# A nanobody against a PAS domain protein, mutation by mutation

Let us begin with an aspartate. It sat on a helix of our target, a PAS domain S-box-containing protein from Maledivibacter halophilus, placing a negative charge beside a largely hydrophobic patch. Every structure and every change in affinity that follows was computed rather than measured.

The target: MELPEDMNFKKIFVDKSIKRVIADEEKIETILKEMGKYSEEDELNCGTCGYDTCREKAQAIFEGKADSKICLPYMRNKSESLTNVIFEYSPNVIFLLNKELKVLEFNPSAERIFKIGARDIKGKPISMIIDDSDFCDVLMEKENIFAKKIVYSDYNVVLLQNILYLKDQEVLLVIMSNITKEEKQNKELIKVKKNAADAAQNVIDKQMRVAQEIASLLGETTAETKATLTRLKKIALAEDGDIT

The starting nanobody: QVQLVETGGGLVQTGGSLRLSCKASGRDFSIPAMGWFRQAPGKERDFVAKILWLSGITTYADSVKGRFTISRDNASNMVYLLMNNLKPEDTAVYYCAAYVVPRGGTVLDSDADYWGQGTQVTVSS

Numbering is sequential along each chain, with no antibody scheme. Every residue we will meet up to 108 is the binder's, and every one from 114 onward is the target's.

That aspartate was D154, and it began in a salt bridge with the binder's K50. CDR1 rested on target M128, CDR2 stretched from K115 to Y155, and CDR3 reached I129 and I130. Each mutant was built on the best design so far, the baseline.

## S30T and T106N

S30 in CDR1 lay against target M128, while T106 in CDR3 only grazed D154. With both mutations, the nanobody was predicted to be the stronger binder, and it became the baseline.

T30 added target P125. N106 nestled against Y152, S153 and D154 and hydrogen-bonded to V151 and S153, although K50 lost its salt bridge. Either the extra methyl or the new amide could have helped.

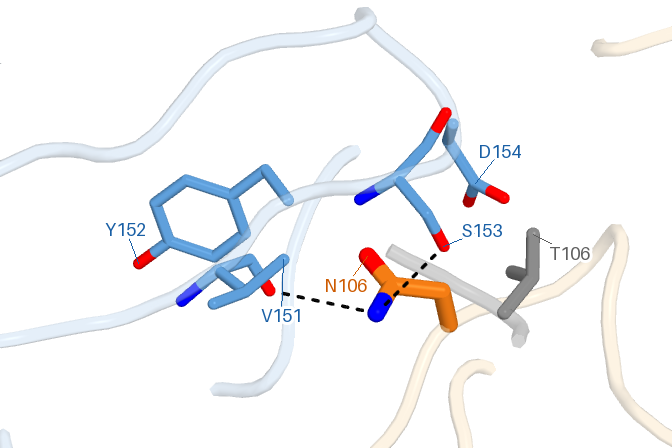
T106N beside target V151, Y152, S153 and D154, with the old side chain gray, the new one orange and the target blue. The close-ups each come from a single predicted structure, whose polar contacts are dashed; a bond that most other predictions lack is treated as absent in the text.

## L52F and L108F

L52 in CDR2 touched target D154 and Y155, and L108 in CDR3 met D154 through packing and a backbone hydrogen bond. Compared with the baseline, the pair was predicted to reduce affinity and was dropped.

F52 lost Y155 and F108 scarcely reached D154, though the K50 salt bridge returned. Rigid rings perhaps fitted here less well than leucines.

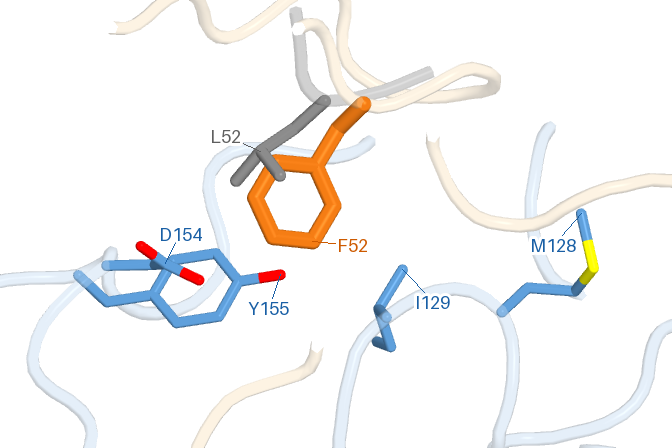
L52F with target M128, I129, D154 and Y155.

## L52R and G104R

L52 again started against target D154 and Y155, while the backbone of G104 in CDR3 hydrogen-bonded to D131. Modeling suggested that the binder lost a great deal of affinity, so the baseline stayed.

No reliable pose emerged. Arginine can pair with aspartate, but these long, charged side chains may have lacked room.

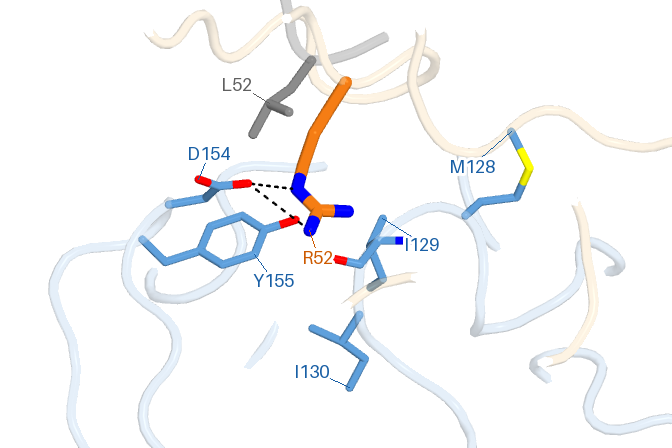
L52R with target M128, I129, I130, D154 and Y155.

## S55T, N106L and V107I

S55 in CDR2 contacted target K115 and I116, N106 held its hydrogen bonds, and the backbone of V107 bonded to D154. This mutant was classed as sharply lowering predicted affinity and was set aside.

The complex could not be placed with confidence. Leucine cannot make the side-chain hydrogen bonds of asparagine, but the three mutations were not separated.

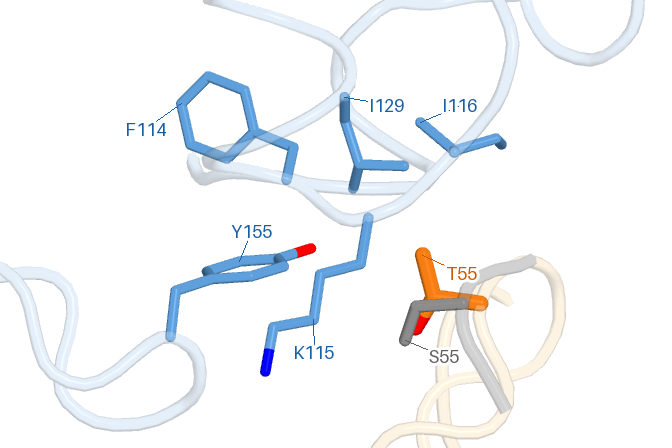
S55T with target F114, K115, I116, I129 and Y155.

## P32A and P102A

P32 in CDR1 leaned on target M128, and P102 in CDR3 now only brushed D131. After both mutations, the model showed a gain in affinity, giving us a new baseline.

The pose shifted. A32 kept M128, while A102 touched I129 and formed a backbone-to-backbone hydrogen bond with S127. Binder K50 and T59 engaged D154. Unlike proline, alanine has a backbone NH to donate, a plausible explanation, though P32A may have contributed.

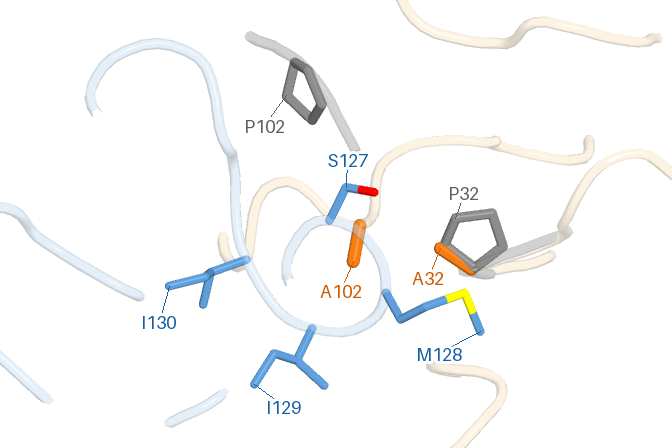
P102A and P32A near target S127, M128, I129 and I130, with the old binder laid onto the new pose.

## L54S and I57T

In CDR2, L54 sat against target I116 and M128, and I57 against K115 and Y155. Built from the baseline, this mutant was predicted to bind far more weakly and was discarded.

It had no dependable pose. Smaller, polar side chains probably gave up needed hydrophobic contact.

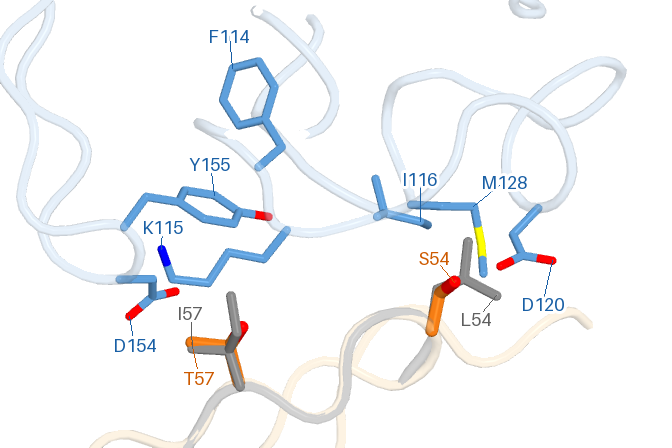
L54S and I57T near target K115, I116, M128 and Y155, with the mutant laid onto the earlier pose.

## T30S and L54I

Both T30 and L54 touched target M128, and L54 also reached I116. These conservative mutations were predicted to reduce affinity greatly, and neither was kept.

S30 made no stable contact, while I54 retained both partners. The missing methyl or the altered branching might matter, but the contacts hardly explained so large a loss.

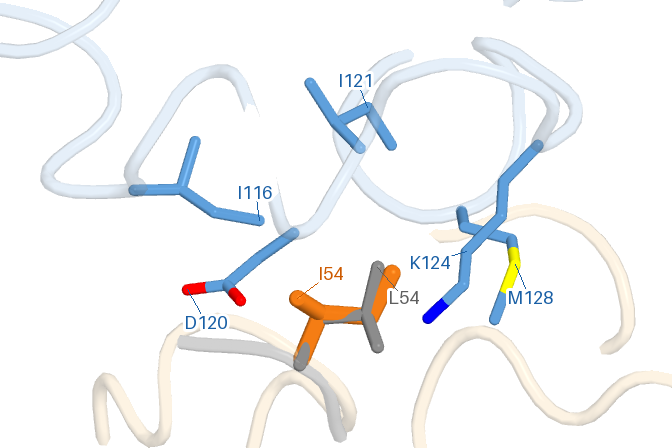
L54I with target I116, D120, I121, K124 and M128.

## S55T and G105L

S55 now skimmed target F114 and K115, and the backbone of G105 in CDR3 hydrogen-bonded to D154. Modeling suggested a steep loss of affinity, leaving the baseline in place.

The pose moved. T55 met I116, but L105 lost the D154 bond, A102 let go of S127, and binder R103 lost a salt bridge to D131. Leucine may have displaced the loop, although S55T had now appeared in two weaker mutants.

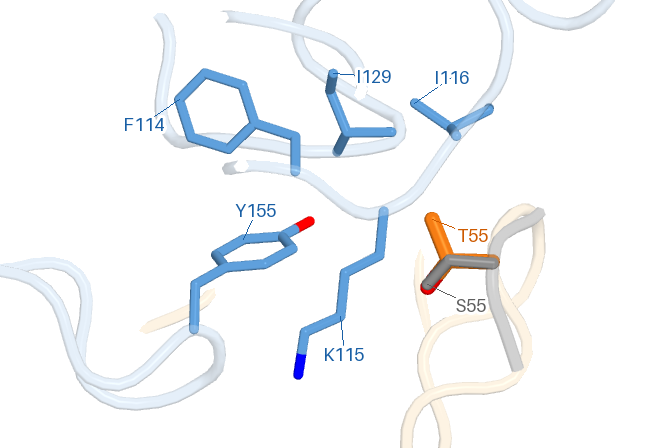
S55T with target F114, K115, I116, I129 and Y155.

## N106T and V107I

By now N106 barely reached target S153, and V107 had no consistent partner. The mutant was classed as preserving predicted affinity, so the baseline stood.

The new residues were equally detached, which likely explained the indifference.

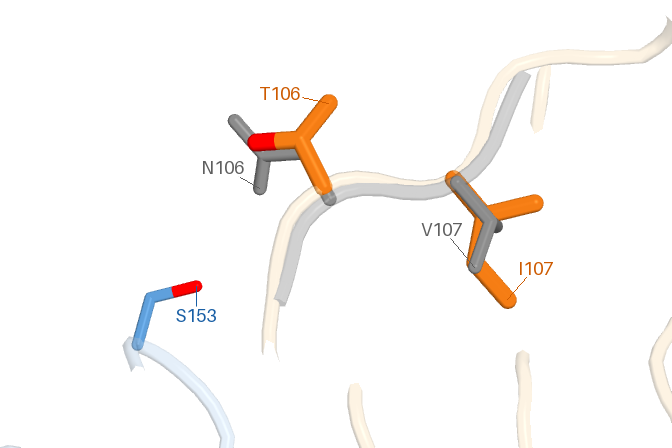
N106T and V107I near target S153.

## T30Y, L54Y and G105H

T30 and L54 shared target M128, L54 also touched I116, and G105 bonded to D154. After these mutations, predicted affinity fell far below the baseline, and we kept none.

Both tyrosines held their partners, and Y30 added P125. But the pose shifted, H105 lost D154, and G104 lost a backbone bond to S153. The added bulk may have pushed CDR3 out of register.

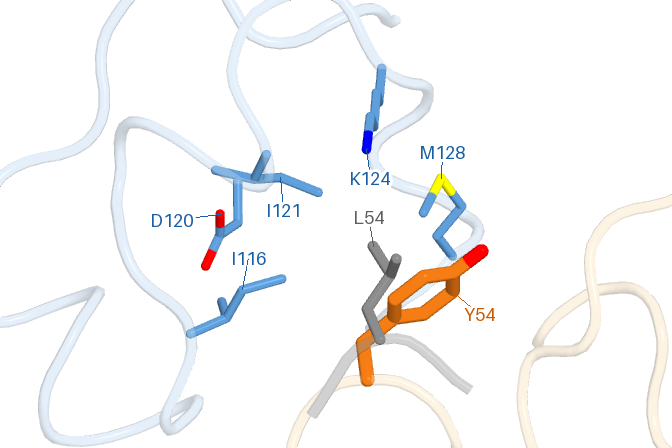
L54Y with target I116, D120, I121, K124 and M128.

## G104D and N106D

G104 made backbone hydrogen bonds with target S153 and D154, while N106 grazed S153. The mutant was predicted to be neither stronger nor weaker and was not adopted.

D104 touched Y152 and hydrogen-bonded to S153 and D154, while D106 made no lasting contact. Repulsion between D104 and the nearby D154 may have offset any benefit.

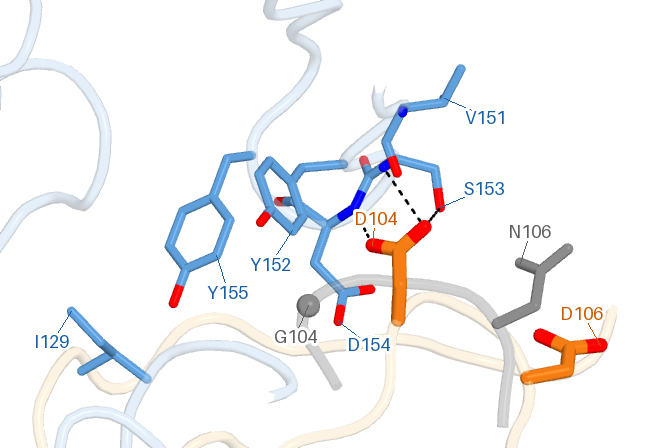
G104D and N106D near target Y152, S153, D154 and Y155.

## Y99A, N106T and V107I

In CDR3, Y99 and V107 had no regular target contact, and N106 only brushed S153. Together, the mutations were predicted to enhance affinity, and this became the baseline.

The backbone of I107 bonded to target D154 and L54 regained I129, though T59 and R103 lost their polar contacts. Because N106T and V107I had been neutral without it, Y99A seemed decisive, at least in their company. A99 had no steady partner either, so it may have acted by letting the loop resettle.

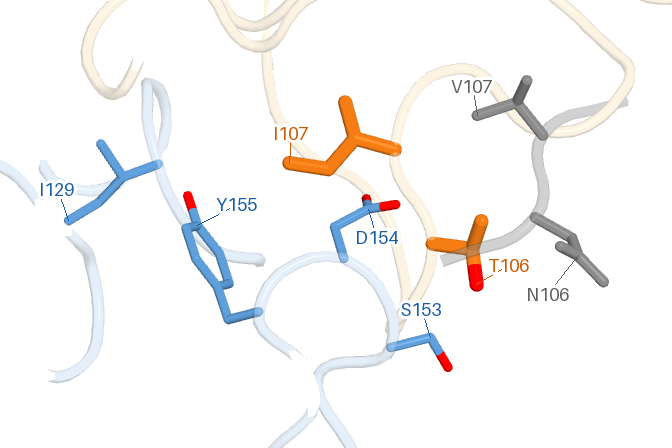
V107I and N106T near target I129, S153, D154 and Y155, with the old binder laid onto the new pose.

## T30I and G105Q

T30 rested on target M128, and G105 now bonded backbone to backbone with S153. Modeling suggested that the binder retained its affinity, and the baseline was unchanged.

I30 added P125, and Q105 added V151 while keeping the S153 bond. So position 105 could accept a side chain here, perhaps because that bond survived.

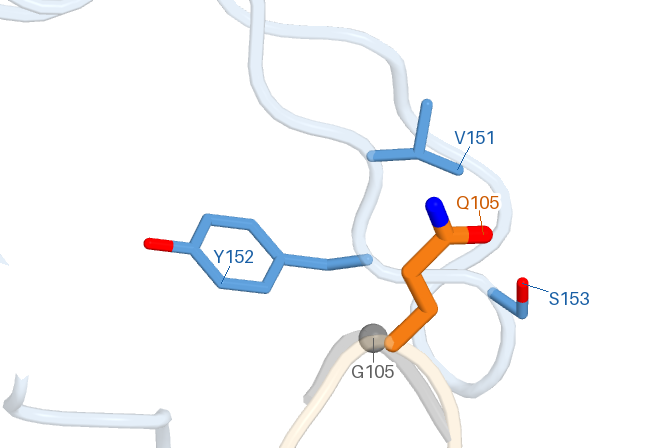
G105Q with target V151, Y152 and S153.

## L54F and A102P

L54 contacted target I116, M128 and I129, while A102 bonded to S127 and touched I130. This mutant was classed as strongly lowering predicted affinity and was dropped.

F54 kept its partners, but P102 lost both, and CDR1 came away from M128. That fitted the proposed need for a backbone NH, though phenylalanine may have shared responsibility.

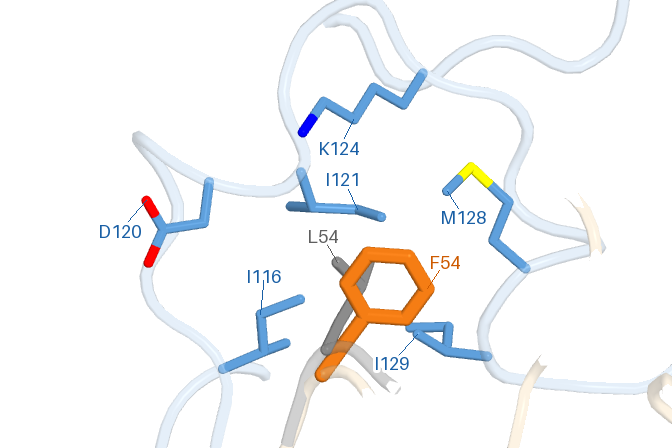
L54F with target I116, D120, I121, K124, M128 and I129.

## What this target wants

The best design carried S30T, P32A, Y99A, P102A and V107I, with threonine restored at 106. It had a confidently modeled interface and was predicted to bind far better than the start.

Its sequence: QVQLVETGGGLVQTGGSLRLSCKASGRDFTIAAMGWFRQAPGKERDFVAKILWLSGITTYADSVKGRFTISRDNASNMVYLLMNNLKPEDTAVYYCAAAVVARGGTILDSDADYWGQGTQVTVSS

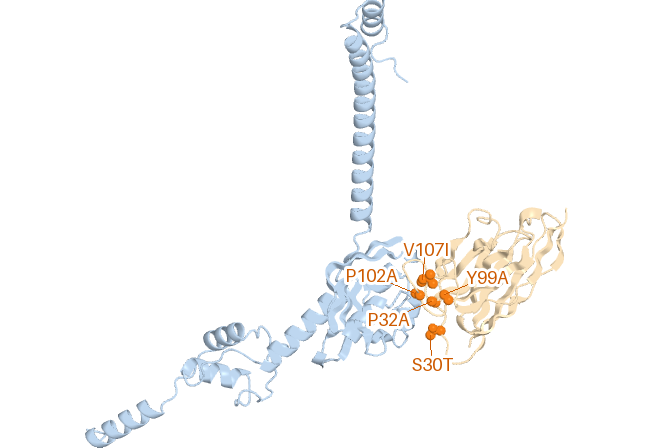
The final complex, with the target pale blue, the binder pale orange and side chains that differ from the start as orange spheres.

The predictions favored aliphatic side chains in CDR2: L54 on target I116, M128 and I129, with L52 and I57 against Y155. Small S55 lay beside K115, and K50 paired with D154. In CDR1, threonine or isoleucine at 30 and alanine at 32 suited M128.

CDR3 worked largely through its backbone, with A102 bonding to target S127, G104 to D131, G105 to S153 and I107 to D154. Alanine was favored at 99, away from the contacts.

The predictions argued against proline at 102, replacing L52 or L54, threonine at 55, and leucine or histidine at 105. Those mutations always came with others, so each warning remains an inference.